# A nanobody against a DUF2116 zinc-ribbon protein

A methionine on a short helix is the landmark of this site, with an aspartate on one side, a glycine on the other and a second helix nearby. The target is a DUF2116 family Zn-ribbon domain-containing protein from a Bacteroidales bacterium, and the binder is a nanobody. Every structure and binding effect described here comes from computation, with nothing measured.

Target, possibly one domain of the full protein: MYKPINPEHQNSHCLECGEPIYGRADKKFCNSGCRNSFHAHLRSEGRQKKHITLNLLAANYGILENLLRIQKTSCPMDSLLDMGFRPEYVTHTAEKRGRHTEYRCFDIAYYISAAKIFNLHRV

Starting nanobody: DVQLQESGGGSVQAGGSLTLSCTASGLLLFLTTMGWYRQAPGKERELIATINYVGVTKYKDSVQGRFIITRDNTGDNTKSTVTLQMNRLKPEDTAVYYCNTRDAITGEETWGQGTRVTVSS

Co-folded model of the target and the binder:
Amino acid sequence: MYKPINPEHQNSHCLECGEPIYGRADKKFCNSGCRNSFHAHLRSEGRQKKHITLNLLAANYGILENLLRIQKTSCPMDSLLDMGFRPEYVTHTAEKRGRHTEYRCFDIAYYISAAKIFNLHRV
Amino acid sequence: DVQLQESGGGSVQAGGSLTLSCTASGLLLFLTTMGWYRQAPGKERELIATINYVGVTKYKDSVQGRFIITRDNTGDNTKSTVTLQMNRLKPEDTAVYYCNTRDAITGEETWGQGTRVTVSS
């Protein structure tokens, strides 16, 4: 289009670039470029959130894997936390015999008491 | 046993920067938190910054935002290098800086030989 749609009428500001928008009152973007960039930023934010959680799970796994490599099947909770373990990040839980919860980080399973993790093993 | 090798240090004018380095060698370094302490003449040794094996850091309030601790580990857990980037140095930062490791299970500590840092007005 060779002319602005509505050069005197400012309805709102572009959600992406912040510049004034002219035209219909429900218009949210200057152009398709700004709309596409805005949605690309949203997709990138989603990937970052997933990446953060996956990194925390990977860090937990590395700690548990290293403990198994040195044949330690239990560890004081305070020590585990000092290594950087994040007990709130797990891949699976299951209720077991005696009402103990089995926790898993991928293929490594364990149990938690107030003082330690224990019965660390591969599944 | 953990062995520590420190480097860096020296003299700088106020507002300047220095980088300290500490390489730990040994077994089972994934069990360790590493860090830096400092001791000015006539004062007690004080904790400045720590970093655990996965990279979680803690700083003394007086150095927060000026000092940056980082840690690089080998995949076989036999070597870790910790650096302390000290920016906007002040005369009160003058001290001997000691690298430290602490085993998360046993509490056993290993100390470096100390690296002198002097900040002149």

Numbering runs sequentially along each chain, without an antibody scheme. In the starting model, the target's methionine, M83, meets the binder's F30 and L31 from the CDR1 loop and I105 from CDR3. Each candidate carries one swap in the binder and is compared with the working design, the best so far.

## CDR3 and the tip of CDR2

Is R102D likely to make the binder stickier toward the target?

Prediction: No, likely less sticky. The binder's R102, in CDR3, forms a salt bridge with the target's D82. With aspartate there, the complex cannot be modelled with confidence. Reversing the charge probably replaces an attraction with repulsion between two acids.

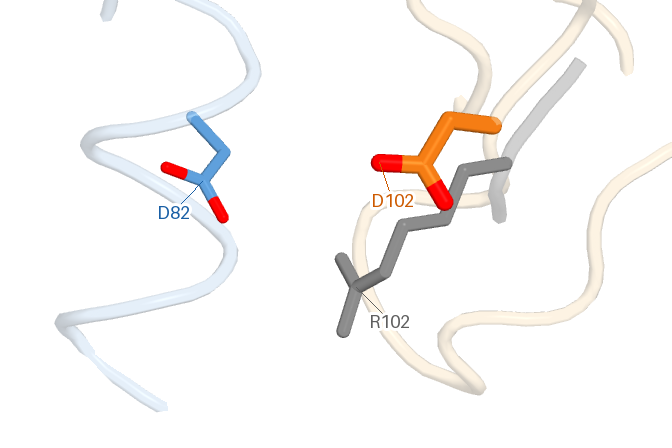
The R102D swap beside the target's D82, with the old side chain in gray, the new one in orange and the target in blue. Only one of the repeated predictions is pictured each time, with dashes for its possible hydrogen bonds; some don't hold up in repeat predictions, and the text doesn't count them.

What does V54I do to the interaction with the target?

Prediction: It loosens the interaction. The binder's V54, in CDR2, rests against the target's A59, I63 and G84, while the isoleucine variant finds no reliable placement. Both side chains are branched and nonpolar, so the spot may simply lack room for another carbon.

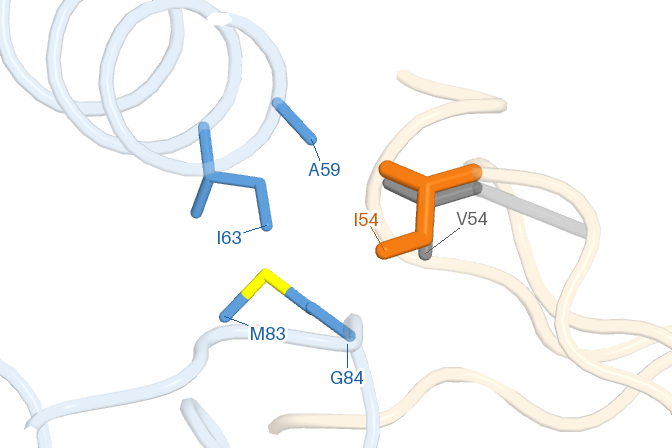
V54I with the target's A59, I63, M83 and G84.

Is E108K expected to be affinity-enhancing or affinity-reducing?

Prediction: It is expected to be neither, and the swap is not kept. Neither glutamate nor lysine at this CDR3 position makes lasting contact with the target, which probably explains why reversing the charge matters so little.

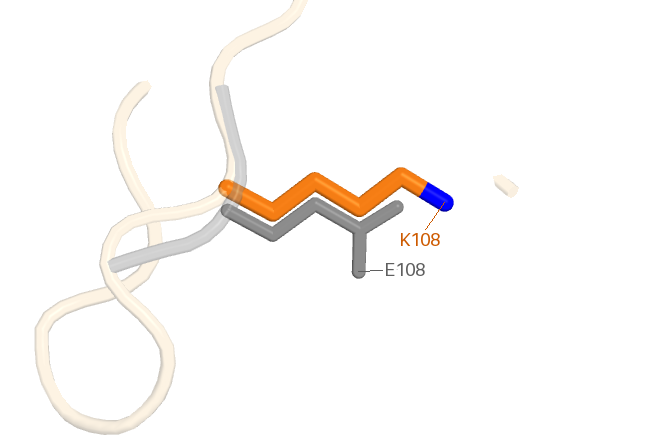
E108K, with no target residue near enough to draw.

How does I105L affect complex formation with the target?

Prediction: Complex formation is favored, and L105 enters the working design. Isoleucine at this CDR3 position touches the target's K72 and M83, whereas leucine touches only M83. The contacts alone do not explain the gain, though leucine, which branches farther from the backbone, may sit more comfortably against the methionine.

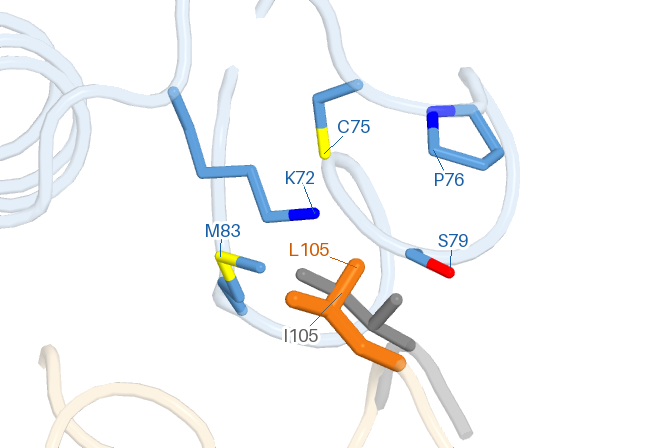
I105L among the target's K72, C75, P76, S79 and M83.

## CDR1 and CDR2 around the methionine

In short, what is the expected effect of Y53R on binding?

Prediction: It is expected to diminish binding greatly. The binder's Y53, in CDR2, has no steady target contact, yet the arginine variant yields no trustworthy complex. No lost contact accounts for this. The ring may help shape the loop, or a positive charge may be unwelcome so near a largely nonpolar surface.

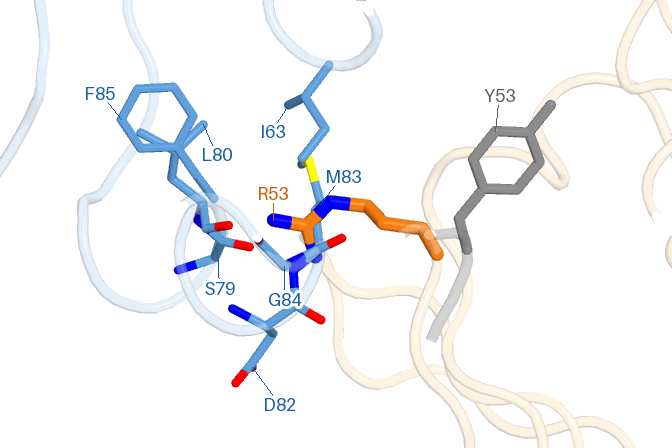
Y53R laid onto the earlier design's pose, near the target's I63, L80, D82, M83 and F85.

In terms of binding, is the F30Y variant an improvement or a regression over the working design?

Prediction: A large regression. The binder's F30 lies against the target's N66, L67 and M83, and tyrosine leaves the binding arrangement uncertain. The only addition is a hydroxyl, which may crowd the patch or be buried without a hydrogen-bond partner.

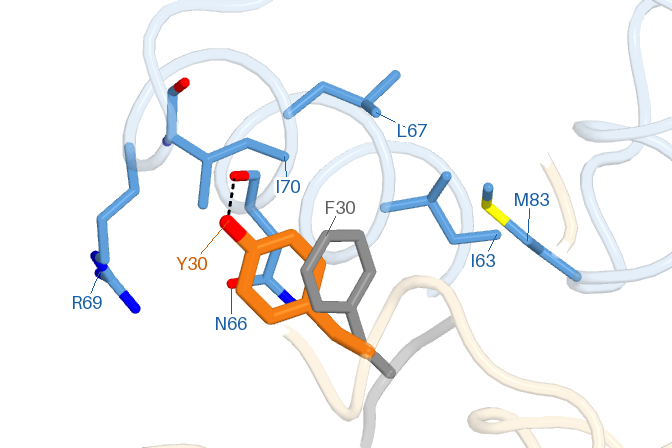
F30Y with the target's I63, N66, L67, I70 and M83.

Is N52R likely to make the binder stickier?

Prediction: No, likely far less sticky. The binder's N52, in CDR2, hydrogen-bonds to the backbone of the target's D82 and leans on M83. Arginine could in principle pair with that aspartate, but no convincing complex emerges. Its long, charged side chain probably cannot fit where the compact amide does.

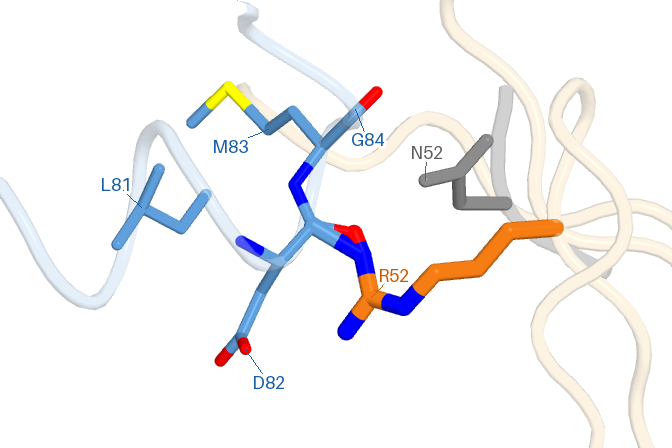
N52R beside the target's L81, D82, M83 and G84.

What does V54N do to the interaction?

Prediction: It loosens the interaction sharply. Valine's contacts with the target's A59, I63 and G84 give way to an unresolved placement. Asparagine is close in size but polar, and it would presumably shed water against a surface that offers little hydrogen bonding in return.

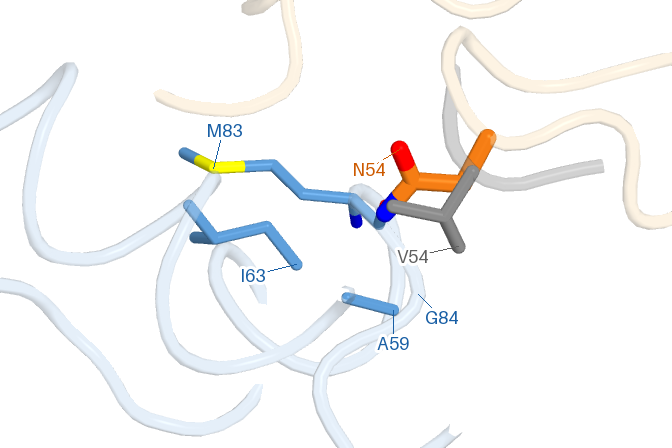
V54N facing the target's A59, I63, M83 and G84.

Is F30P expected to raise or lower affinity?

Prediction: It is expected to lower affinity a great deal. Proline cannot reproduce the broad ring that covers the target's N66, L67 and M83, and the variant has no dependable docking position. Proline also restricts the backbone, so it may distort CDR1 as well.

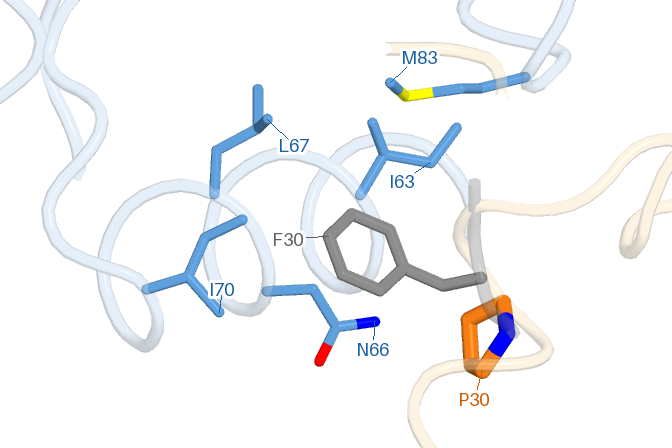
F30P with the target's I63, N66, L67, I70 and M83.

What does N52D mean for complex formation?

Prediction: Complex formation is strongly disfavored. The binder's asparagine touches the target's M83 and bonds to the D82 backbone, while the aspartate variant settles into no clear arrangement. The shape is almost unchanged, which points to chemistry: aspartate lacks the amide's hydrogen-bond donor and brings a negative charge close to D82.

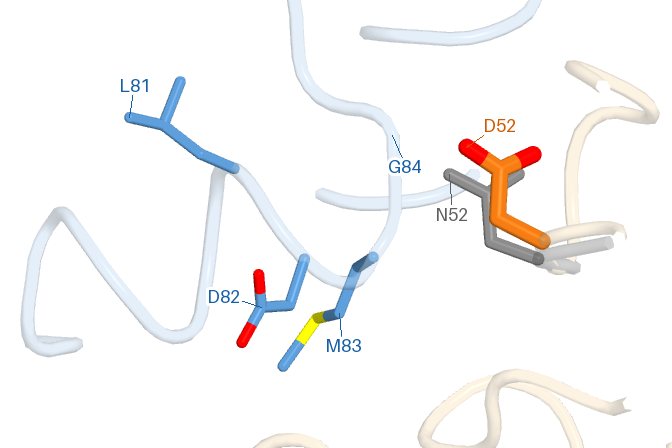
N52D near the target's L81, D82, M83 and G84.

## The flank of CDR2 and the nonpolar patch

Briefly, what effect should T57A have on binding?

Prediction: It is expected to enhance binding, and A57 joins L105 in the working design. Neither threonine nor alanine at this CDR2 position holds a contact with the target, and the hydrogen bond from the binder's N52 to the D82 backbone disappears. The contacts therefore leave the gain unexplained. The loop may shift subtly, and that bond appears dispensable.

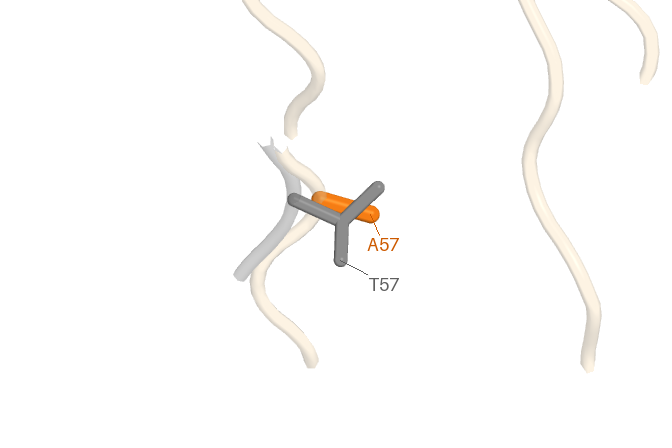
T57A, with no target residue within drawing range.

Does the F30S variant improve on the working design or fall behind it?

Prediction: It falls far behind. In the current model, the binder's F30 spans the target's N66, L67, I70 and M83. With serine, no credible complex forms in the model, probably because so small and polar a side chain leaves most of that patch uncovered.

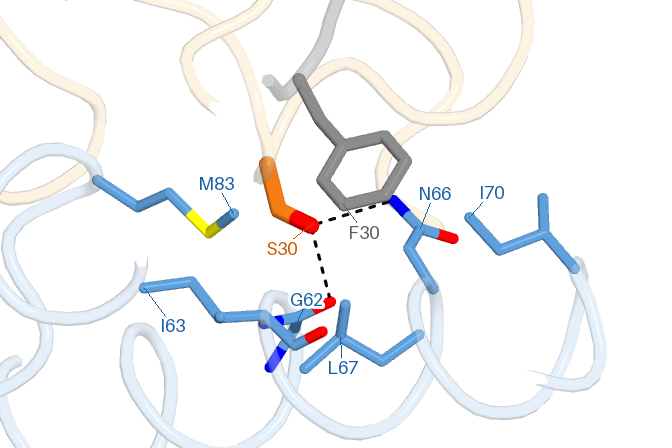
F30S with the target's I63, N66, L67, I70 and M83.

Is L31E likely to make the binder stickier?

Prediction: No, likely much less sticky. The binder's L31, in CDR1, presses against the target's M83, and the glutamate variant cannot be placed reliably. The likely cost is losing a greasy contact while forcing a charge against the methionine.

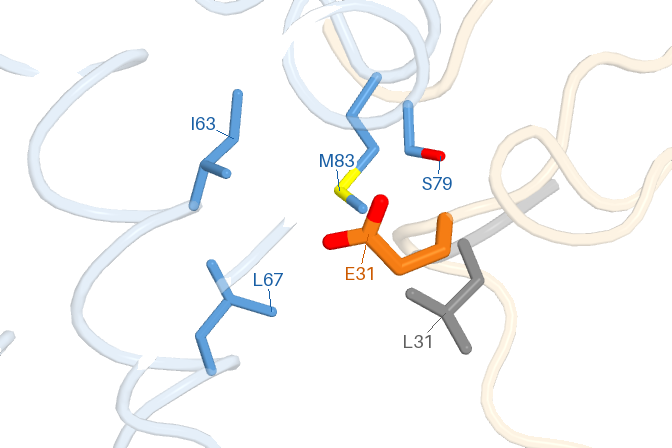
L31E laid onto the earlier design's pose, among the target's I63, L67, S79 and M83.

What does V54F do to the interaction?

Prediction: It loosens the interaction greatly. Valine nestles against the target's A59, I63 and G84, but phenylalanine gives no well-defined complex. Taken with the isoleucine and asparagine candidates, this suggests a shallow spot that needs a side chain both small and nonpolar.

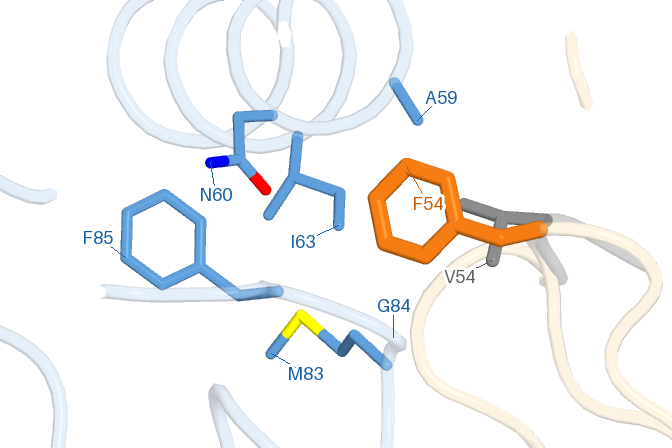
V54F laid onto the earlier design's pose, by the target's A59, N60, I63, M83, G84 and F85.

## The rim and center of the site

Is L28E expected to be affinity-enhancing or affinity-reducing?

Prediction: It is expected to be strongly enhancing, and E28 joins A57 and L105 in the working design. Leucine at this CDR1 position touches only the target's I70. Glutamate keeps that contact and adds a salt bridge to the target's R69. Its methylene groups probably stand in for leucine while its charged tip reaches the arginine. Unlike the glutamate tried at position 31, this one has an oppositely charged partner in the model.

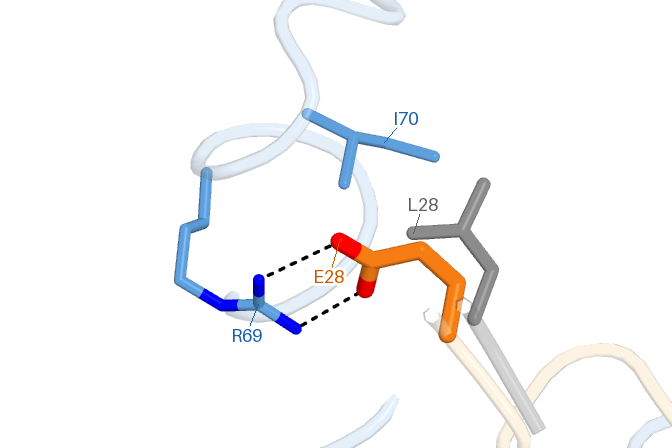
L28E beside the target's R69 and I70.

How does R102G bear on complex formation?

Prediction: Complex formation is strongly disfavored. By now the binder's R102 only grazes the target's D82, and glycine makes no stable contact at all. So faint a contact hardly explains so large a loss. Arginine may still provide longer-range attraction or support CDR3, and either role would also fit the result with aspartate.

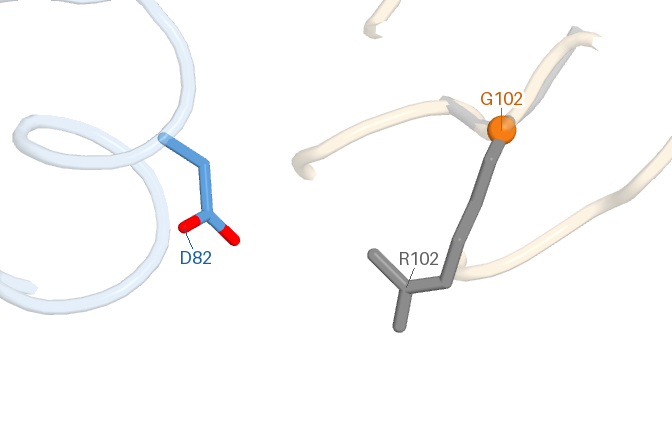
R102G near the target's D82.

What is the expected effect of F30V on binding?

Prediction: It is expected to diminish binding severely. Phenylalanine reaches the target's N66, L67, I70 and M83, while valine leaves the complex poorly determined. Being nonpolar is apparently not enough. Together with tyrosine, proline and serine, this suggests a need for a large, flat side chain without a polar tip.

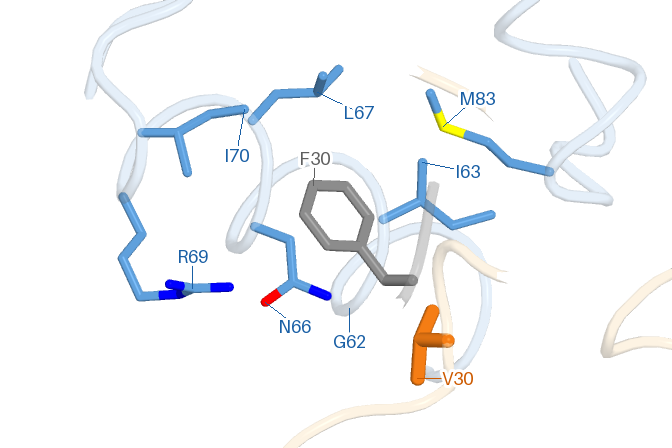
F30V with the target's I63, N66, L67, R69, I70 and M83.

Is the N52I variant an improvement or a regression in binding?

Prediction: A large regression. The binder's N52 now lies against the target's M83 without its earlier hydrogen bond, and isoleucine only brushes D82, M83 and G84. Since arginine and aspartate also fare badly, the position seems to suit a compact, neutral, polar side chain.

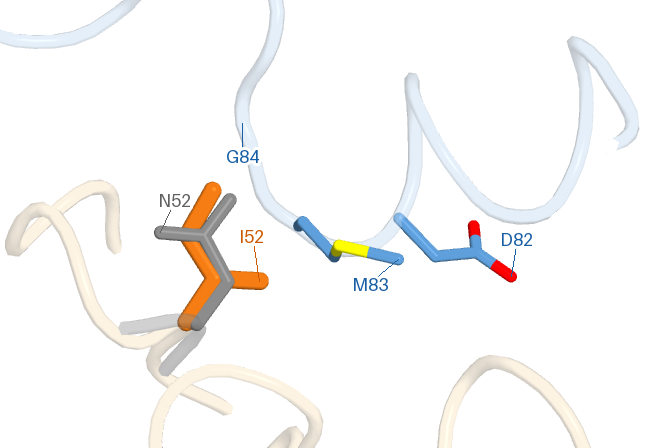
N52I beside the target's D82, M83 and G84.

## The complex as a whole

The best design carries L28E+T57A+I105L. It is predicted to bind far better than the starting nanobody, although its modelled interface is only moderately confident.

Final nanobody: DVQLQESGGGSVQAGGSLTLSCTASGLELFLTTMGWYRQAPGKERELIATINYVGVAKYKDSVQGRFIITRDNTGDNTKSTVTLQMNRLKPEDTAVYYCNTRDALTGEETWGQGTRVTVSS

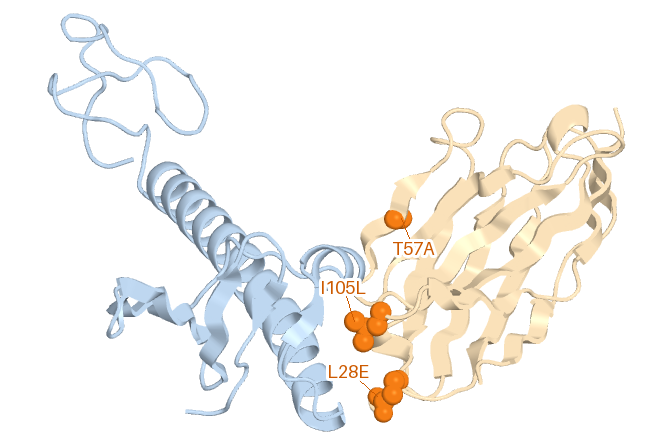
The whole final complex, with the target in pale blue, the binder in pale orange and the side chains changed by L28E+T57A+I105L as orange spheres.

## What this target wants from a binder

The predictions favor a close-fitting, mostly nonpolar cover for the target's M83, supplied by the binder's F30, L31, N52, A104 and L105. They favor phenylalanine at 30, where it also reaches the target's N66, L67 and I70, and leucine at both 31 and 105. Valine suits position 54, against the target's A59, I63 and G84, and neutral asparagine suits 52.

Around that center, the predictions favor glutamate at 28 to pair with the target's R69, and arginine at 102 near its D82. The final model also retains hydrogen bonds from the binder's framework residue N77 to the target's N66 and from the A104 backbone to the target's S79, though no swap tests either. Tyrosine at 53 and alanine at 57 are preferred for reasons the contacts do not reveal, while position 108 tolerates either charge.

The predictions argue against charge at 31, 52 or 53, added bulk or polarity at 54, isoleucine at 52, loss of the arginine at 102, and shrinking or hydroxylating the ring at 30. An added charge is most promising at the rim, where the target offers an opposite one and the existing nonpolar contact can survive.